# Fitting a nanobody to a charged helical surface

How does a binder grip a surface where charged and greasy side chains lie side by side? Charges are costly to take out of water unless they find a partner, while nonpolar patches reward only a close fit. Our target, a hemerythrin-like domain-containing protein from Alphaproteobacteria, poses this problem at a mostly helical site.

Target sequence: MTENVPIHDLAELTRFIETRYHAHHREQLPPLVDLAEKVETVHFGDKDVPEGLSDLLRRIIGEMEAHMKKEELILFPAIRIGGMPGIENPIAVMRADHDDHVQEVAEIRRLTHDLALPDGACRTWAVLYAGLAEFISDLEEHIRLENDVLFPQFETQGARHV

Starting nanobody: QVQLQESGGGLVQAGGSLRLSCATSTHTFTPWAMAWFRQAPGKEREFVAVLNILLVTTDYANSVKNRFTISRDNAKNTVYLQMNSLKPEDTAVYYCAAQTLIGDTRDPNYYDNWGQGTQVTVSS

Structure prediction before any mutation:
């Protein structure tokens, strides 16, 4: 089902991103850490166990929080008032943070064999991989909205034509 | 995880100059701020200088204004503290620190990553 994304009002888009993605990621990730820890502990020694996944997810929580706070407290307020001098620098920093998140998603897929649930996997393992798939899908759309819809409105490409 | 390594400390005569360096990881998320703090024996750790990475702004403790300059070399992921007109009162261990979450940039309790420190000794 397609969500009603306010792509025609950038101020509304920033608020939509904060509520739909930033707040949602904060709720999504801690339970996934707990599930990953349980799978790693209960199934220790199984060849398909995603060893290191819980540690990776804890790192993602900290990095995501630092990233989202830069947007929530600095960049998005500036966007809502029409921009700020030198806005291209914070935007470049956000794009670099997004590249790091893309690499972290690739590591999740490596550890889980592309979220392939092993034969006979327990309920906890199945819930974990379903939750990871949802998180990855949400994060990819979150990054797309920022990189492809929001940020281009404030980058120097337009300045060359004026 | 930001990993910080200071260098450039040493012994220098009063009135001299010294440049401290702080190398940061090239593959970590960009911190909100990078700062220098110092701690003399028997004293609390005190703020020296800060660079806000996103906004490219600087701030200094009054005791070092116009003598010290904080800067960054983006190509090397290195933050510097240029210290000129050094005084014996500048003698301390100097710490590089990174603040990943936004907070009070002068308060050491808001810094979550610290280097090991480098000794600066200014002789009379």
């Amino acid at each position: 089902m397609t969500e009603n994304v306010p792509i025609h009002d950038l101020a509304e888009l920033t608020r939509f991103i904060e509520t739909r993605y930033h707040a949602h990621h904060r709720e999504q990730l801690p339970p996934l850490v707990d599930l990953a820890e349980k799978v790693e502990t209960v199934h220790f020694g199984d060849k398909d166990v995603p060893e290191g996944l819980s540690d990776l997810l804890r790192r993602i929580i900290g990095e995501m929080e630092a990233h989202m706070k830069k947007e929530e407290l600095i960049l998005f307020p500036a966007i809502r008032i029409g921009g700020m001098p030198g806005i291209e620098n914070p935007i470049a920093v956000m794009r670099a943070d997004h590249d790091d998140h893309v690499q972290e998603v690739a590591e999740i897929r490596r550890l889980t064999h592309d979220l392939a649930l092993p034969d006979g996997a327990c309920r906890t393992w199945a819930v974990l991989y379903a939750g990871l798939a949802e998180f990855i899908s949400d994060l990819e759309e979150h990054i797309r909205l920022e990189n492809d819809v929001l940020f281009p409105q404030f980058e120097t490409q337009g300045a060359r034509h004026v | 995880q930001v990993q910080l390594q200071e260098s450039g400390g040493g012994l220098v005569q009063a009135g001299g100059s010294l440049r401290l360096s702080c190398a940061t990881s090239t593959h970590t998320f960009t911190p909100w701020a990078m700062a220098w703090f110092r701690q003399a024996p028997g004293k609390e750790r005190e703020f020296v200088a800060v660079l806000n990475i996103l906004l490219v702004t600087t701030d200094y403790a009054n005791s070092v204004k116009n003598r010290f300059t904080i800067s960054r070399d983006n190509a090397k992921n290195t933050v510097y503290l240029q210290m000129n007109s050094l005084k014996p009162e500048d003698t301390a261990v100097y710490y590089c620190a990174a603040q990943t979450l936004i907070g009070d940039t002068r308060d050491p309790n808001y810094y979550d990553n610290w280097g090991q420190g480098t000794q600066v000794t200014v002789s009379s």

Residues are numbered sequentially along each chain, without an antibody numbering scheme. Structures and outcomes alike are computed, with the effect of each substitution inferred from a predicted complex and never measured.

The nanobody starts with all three binding loops on the target. In CDR1, Phe29 lies among the target's Glu63, His67, Asp97, Asp100 and His101, while Thr30 and Trp32 reach Lys70 and Ile74, respectively. Leu54 and Val56 of CDR2 meet the region around Asn89, and Leu101 and Ile102 of CDR3 meet the stretch from Glu65 to Leu73. Each round is compared with the working design, the best one up to that point.

## Round 1: L101K

What happens when the binder's Leu101, in CDR3, takes on a positive charge?

Result: L101K is predicted to bind worse. Leucine rests against the target's Glu65 and Ala66, whereas the lysine variant cannot be placed reliably. A nearby glutamate does not guarantee a useful salt bridge, and the shape of leucine may matter more here.

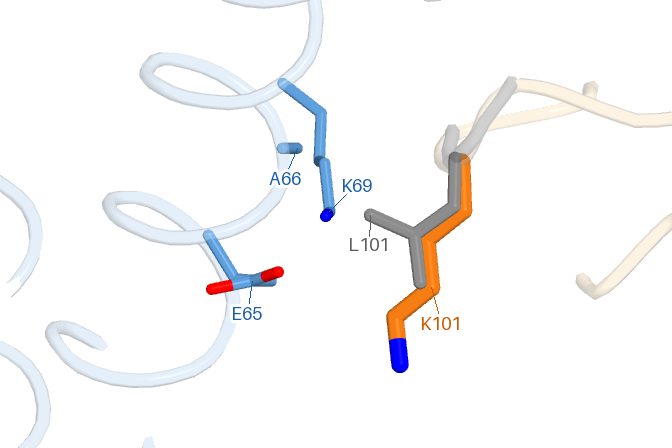
L101K laid onto the earlier pose near Glu65, Ala66 and Lys69, with the old side chain gray, the new one orange and target residues blue. Only one of the repeated predictions is pictured each time, with dashes for its possible hydrogen bonds; only those that persist from model to model count as bonds in the text.

## Round 2: T28R and W32F

How does CDR1 fare with arginine at 28 and a smaller aromatic ring at 32?

Result: The pair is predicted to bind better and becomes the working design. Thr28 only grazed the target's Asp100, but Arg28 forms salt bridges with Asp97 and Asp100 and touches Ala96. Phe32 keeps tryptophan's contact with Ile74 and adds Lys69 and Lys70.

Elsewhere, the binder's Thr30 gains a hydrogen bond to Lys70 and its Leu55 meets Met84, while Phe29 loses Glu63 and Leu101 loses Ala66. Charge pairing and ring fit are both plausible causes, and this round cannot separate them.

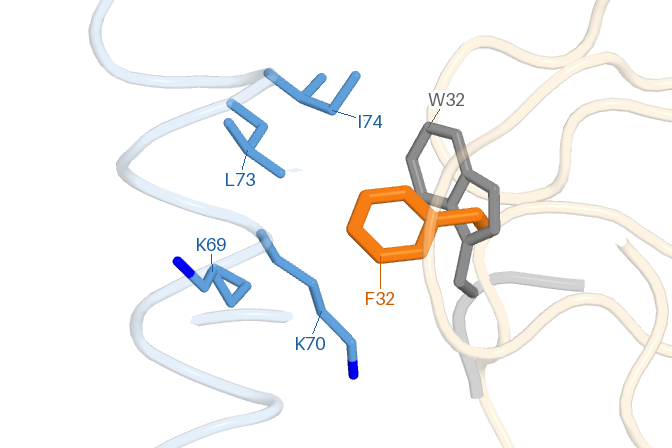
W32F beside the target's Lys69, Lys70, Leu73 and Ile74.

## Round 3: L54Q

What does a polar amide do in place of Leu54, in CDR2?

Result: Predicted binding is far worse. The binder's Leu54 nestles against the target's Lys70, Ile74 and Pro90, with a backbone hydrogen bond to Asn89. Glutamine yields no dependable complex, perhaps because its amide gives up water for largely nonpolar surroundings.

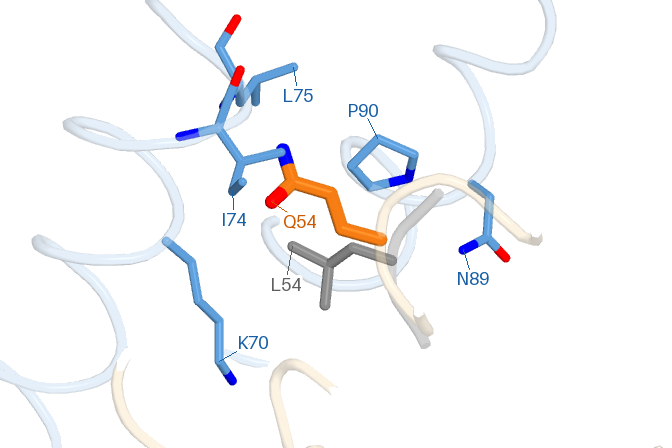
L54Q overlaid on the earlier pose, with the target's Lys70, Ile74, Asn89 and Pro90.

## Round 4: L54W

And if the same binder position carries a large aromatic ring?

Result: L54W is also predicted to bind far worse, with no settled placement on the target. Tryptophan offers ample nonpolar surface, so greasiness alone seems insufficient. The space between the target's Lys70, Ile74 and Pro90 probably suits something of leucine's size.

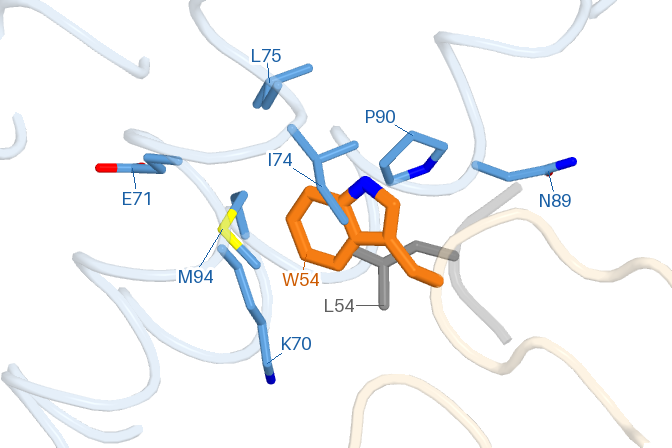
L54W among the target's Lys70, Ile74, Asn89, Pro90 and Met94.

## Round 5: L54R

How does the long, flexible arginine compare with the binder's Leu54?

Result: It is expected to bind far worse, and its position on the target is uncertain. Arginine brings length and charge where leucine touches no acidic residue. Together, these substitutions suggest a need for a compact hydrocarbon, so Leu54 stays.

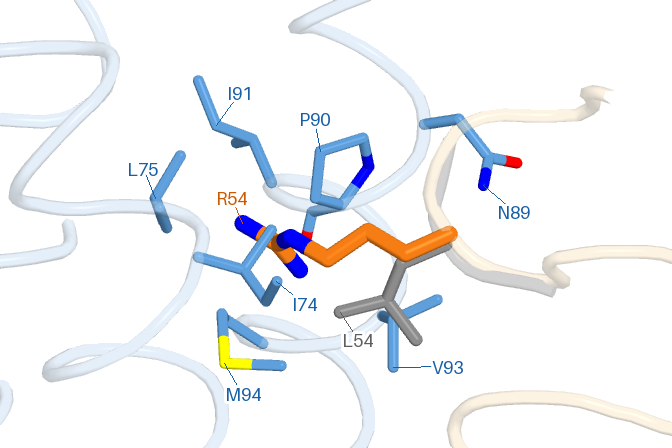
L54R laid onto the earlier pose near the target's Ile74, Asn89, Pro90 and Val93.

## Round 6: T30K and F32W

What follows from putting lysine at 30 while returning 32 to tryptophan, both in CDR1?

Result: This combination is predicted to bind worse. The binder's Thr30 hydrogen-bonds to the target's Lys70 and touches Val93, and Phe32 covers Lys69, Lys70 and Ile74. The variant has no trustworthy pose to compare. Lys30 might repel Lys70, or the larger ring might fit less well, but neither is tested alone.

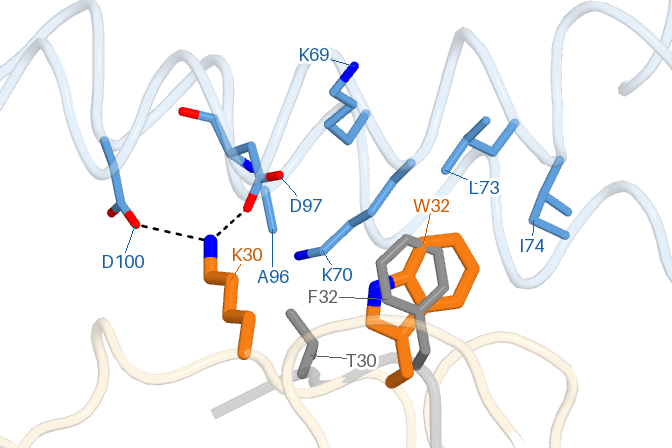
T30K and F32W with the target's Lys69, Lys70, Ile74, Asp97 and Asp100.

## Round 7: F32M

Can methionine stand in for the binder's Phe32?

Result: The prediction is for far worse binding, without a well-defined complex. Methionine is nonpolar but flexible. A flat, rigid ring may be better at covering the target's Ile74 and the hydrocarbon stems of Lys69 and Lys70.

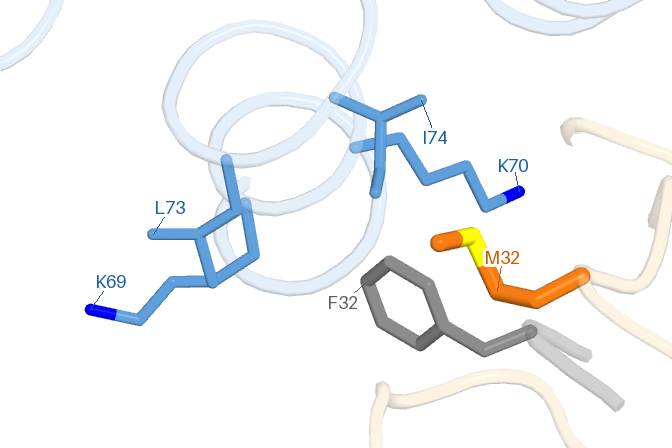
F32M next to the target's Lys69, Lys70, Leu73 and Ile74.

## Round 8: T30P

What does proline do at position 30 of CDR1?

Result: T30P is predicted to bind worse. The backbone hydrogen bond to the target's Lys70 survives, but threonine's additional bond to it and its contact with Val93 disappear. The binder's Phe32 also loses Lys69, and Leu55 loses Met84. Phe29 gains contacts with Glu63 and Asp97 and a backbone hydrogen bond to Asp100, apparently too little to compensate.

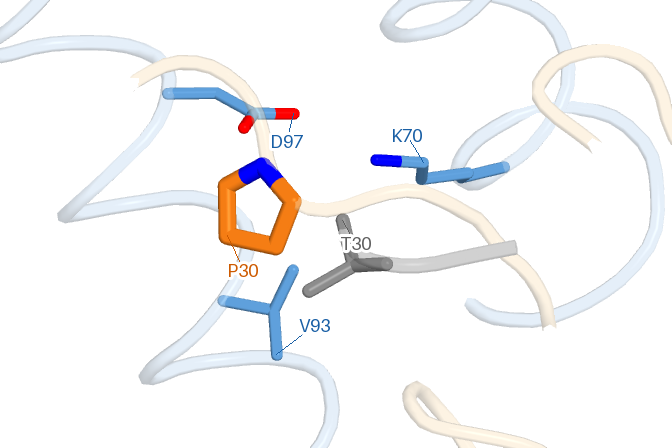
T30P near the target's Lys70, Val93 and Asp97.

## Round 9: F32I

Does a branched hydrocarbon serve at binder position 32?

Result: Isoleucine is predicted to bind far worse than phenylalanine. No reliable pose emerges to replace the ring's contacts with the target's Lys69, Lys70 and Ile74. Since isoleucine and methionine are both hydrophobic, the likely missing ingredient is the broad aromatic face.

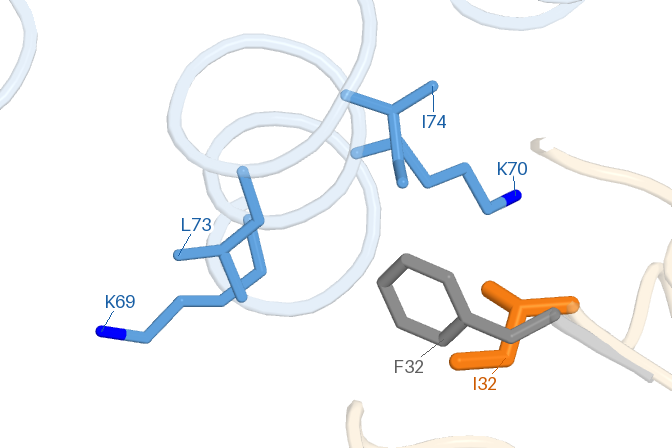
F32I superimposed on the earlier pose, with the target's Lys69, Lys70, Leu73 and Ile74.

## Round 10: V56Y

What happens when Val56, in CDR2, grows into tyrosine?

Result: The variant is predicted to bind worse. Valine by now only brushes the target's Asn89, and tyrosine makes fuller contact with it. More contact need not mean a better design, and the contacts leave this decline unexplained.

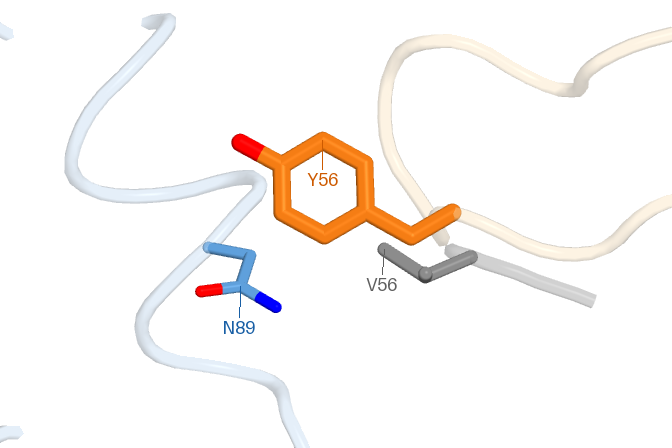
V56Y beside the target's Asn89.

## Round 11: L55D

How does CDR2 respond to a negative charge in place of Leu55?

Result: Far worse binding is predicted, and the variant finds no convincing position. The binder's Leu55 lies against the target's Ile74 and the loop residue Met84. Neither can pair with a carboxylate, so aspartate probably sacrifices a hydrophobic contact and is costly to bury.

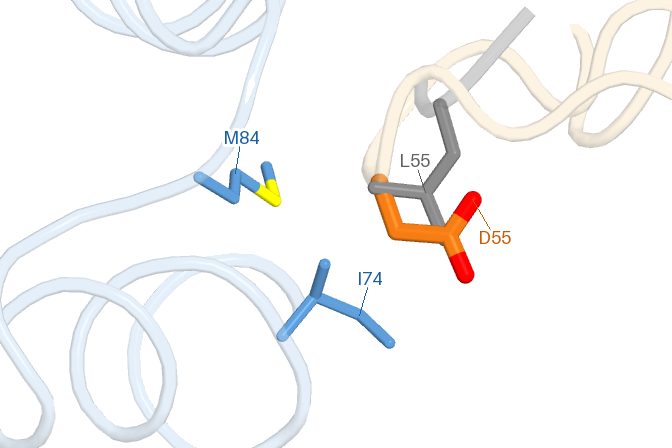
L55D with the target's Ile74 and Met84.

## Round 12: V56A

What if the binder's Val56 shrinks to alanine?

Result: V56A is predicted to bind better and is carried forward. Like valine, alanine hardly meets the target's Asn89, so the differences lie elsewhere. The binder's Leu54 gains Val93 and Leu101 regains Ala66, while Thr30 loses Val93 and a hydrogen bond to Lys70, and Phe32 loses Lys69. A smaller side chain may let the loop settle differently, which would also fit the tyrosine outcome.

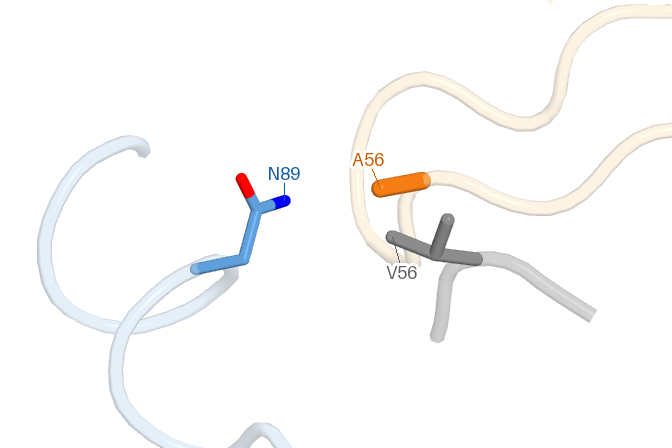
V56A beside the target's Asn89.

## Round 13: L101M

How does an unbranched, nonpolar side chain fare at position 101 of CDR3?

Result: L101M is expected to bind far worse. Methionine keeps leucine's contact with the target's Glu65 but trades Ala66 for Lys69, and the binder's Thr30 gains a hydrogen bond to Asp97. Leucine's branched end may fit over Ala66 better, though these modest shifts hardly explain so large a drop.

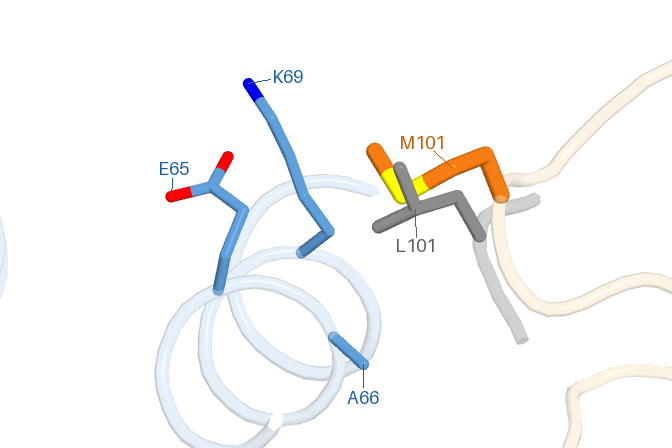
L101M near the target's Glu65, Ala66 and Lys69.

## Round 14: I53L and L101I

What comes of swapping isomers, with leucine at 53 in CDR2 and isoleucine at 101 in CDR3?

Result: Together they are predicted to bind far worse. The binder's residue 53 keeps its backbone hydrogen bond to the target's Asn89, but Ile101 has no consistent contact where leucine met Glu65 and Ala66. That casts suspicion on the altered branching at 101, although I53L could contribute too.

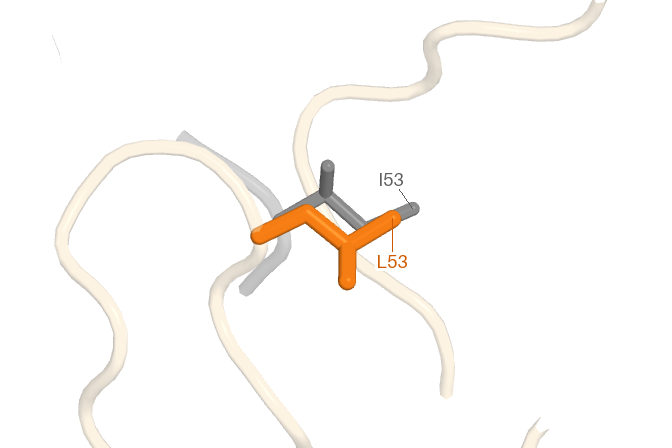
I53L, with no target residue close enough to be drawn.

## Round 15: I102V

What is the effect of trimming one carbon from Ile102, in CDR3?

Result: Predicted binding is better, and I102V joins the working design. Valine keeps isoleucine's contacts with the target's Lys70 and Leu73 and adds Ile74, while the binder's Ala56 meets Asn89 more fully. The shorter side chain may allow a closer approach to the helix.

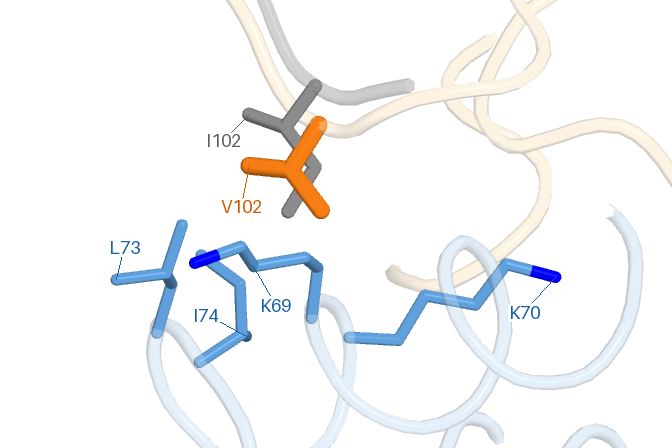
I102V with the target's Lys69, Lys70, Leu73 and Ile74.

## Round 16: T100W

How does CDR3 respond when its Thr100 becomes tryptophan?

Result: T100W is predicted to bind better and is kept. Despite its bulk, tryptophan only skims the target's Ala66 and Lys70, as threonine did. The binder's Phe29 gains Glu63, Asp97 and a backbone hydrogen bond to the target's Asp100, while Arg28 loses its salt bridge to that aspartate. The benefit may be indirect, but the same Phe29 gains accompanied a decline with T30P, so they are not a full explanation.

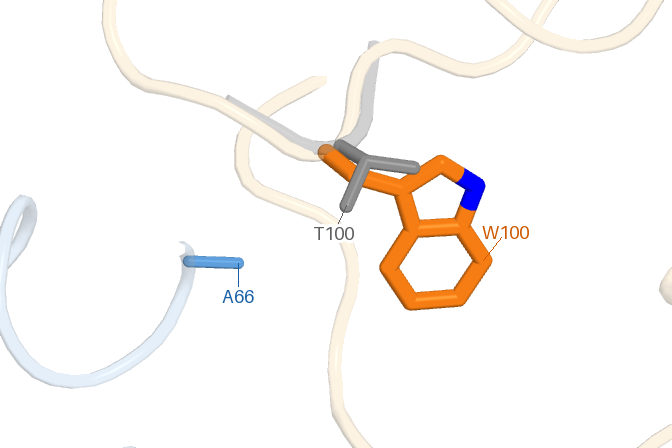
T100W near the target's Ala66.

## Round 17: F32Q

What does glutamine do in place of the binder's Phe32?

Result: F32Q is predicted to bind far worse, and no stable placement emerges. Phe32 now has only light contact with the target's Lys70 and Ile74, so direct contact seems too small an explanation. The ring may also help hold the binder's loops in shape.

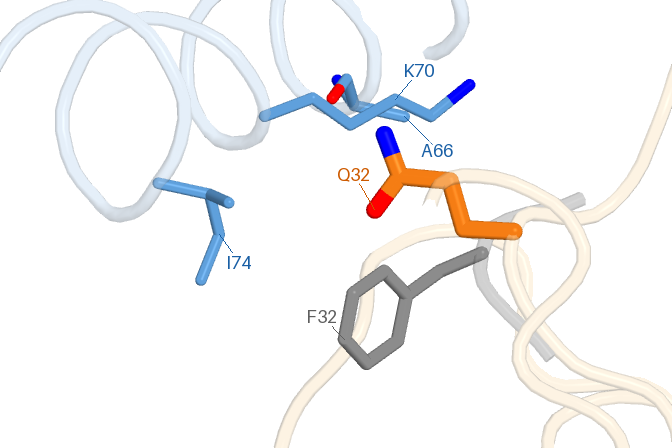
F32Q laid onto the earlier pose near the target's Ala66, Lys70 and Ile74.

## Round 18: A56S

What difference does a hydroxyl make at position 56 of CDR2?

Result: Serine is predicted to bind worse than alanine. Both sit at the fringe of the target's Asn89, and serine gains no hydrogen bond to the target. The contacts do not account for the difference, but the position appears to prefer a side chain that is both small and nonpolar.

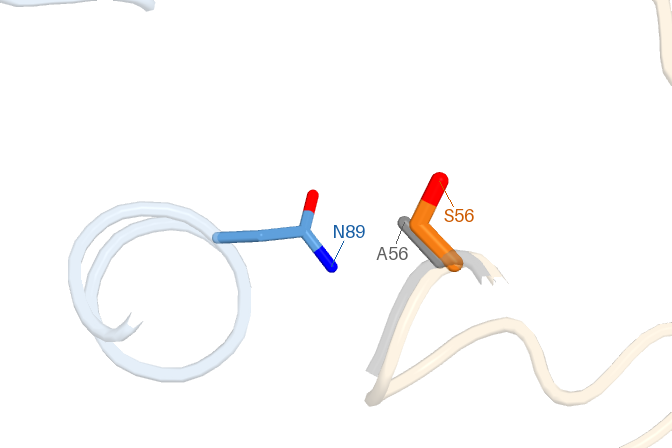
A56S beside the target's Asn89.

## What this target wants from a binder

The best design overall carries T28R, W32F, V56A, T100W and I102V. It is predicted to bind far better than the starting nanobody, with a confidently modelled interface.

Final nanobody: QVQLQESGGGLVQAGGSLRLSCATSTHRFTPFAMAWFRQAPGKEREFVAVLNILLATTDYANSVKNRFTISRDNAKNTVYLQMNSLKPEDTAVYYCAAQWLVGDTRDPNYYDNWGQGTQVTVSS

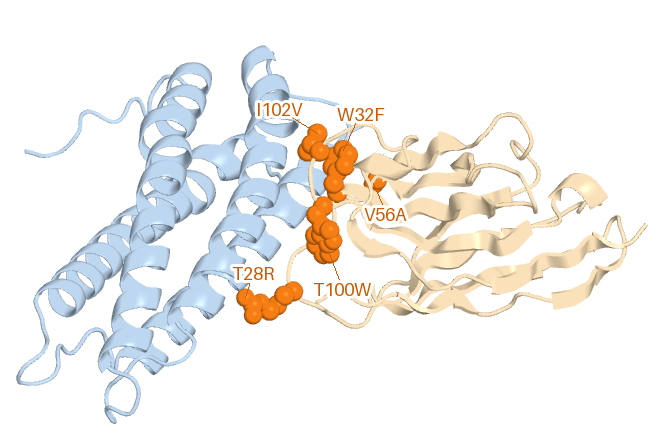
The final complex, with the target pale blue, the binder pale orange and the side chains that differ from the start as orange spheres.

The predictions favor well-fitted hydrocarbons over the target's nonpolar patches. The binder's Leu54 covers Lys70, Ile74, Pro90 and Val93, its Val102 meets Lys70, Leu73 and Ile74, and its Leu101 lies against Glu65 and Ala66. Backbone hydrogen bonds from Ile53 and Leu54 to the target's Asn89 secure CDR2.

In CDR1, Phe29, which is never varied, spans the target's Glu63, Asp97, Asp100, His101 and Glu104. Thr30 touches Val93 and makes backbone hydrogen bonds to Lys70 and Asp97. Arg28 ends up against the target's Asp100 without a salt bridge, and its own contribution is never isolated. Some favored binder residues make little direct contact in the final complex: phenylalanine at 32, leucine at 55, alanine at 56 and tryptophan at 100.

The predictions argue against polar or oversized replacements for the binder's Leu54, an acid at 55, proline at 30, a nonaromatic residue at 32, and tyrosine or serine at 56. They also favor leaving Leu101 alone. Though charged residues fill much of this site, the modelled interface rests mainly on closely fitted nonpolar side chains and backbone hydrogen bonds.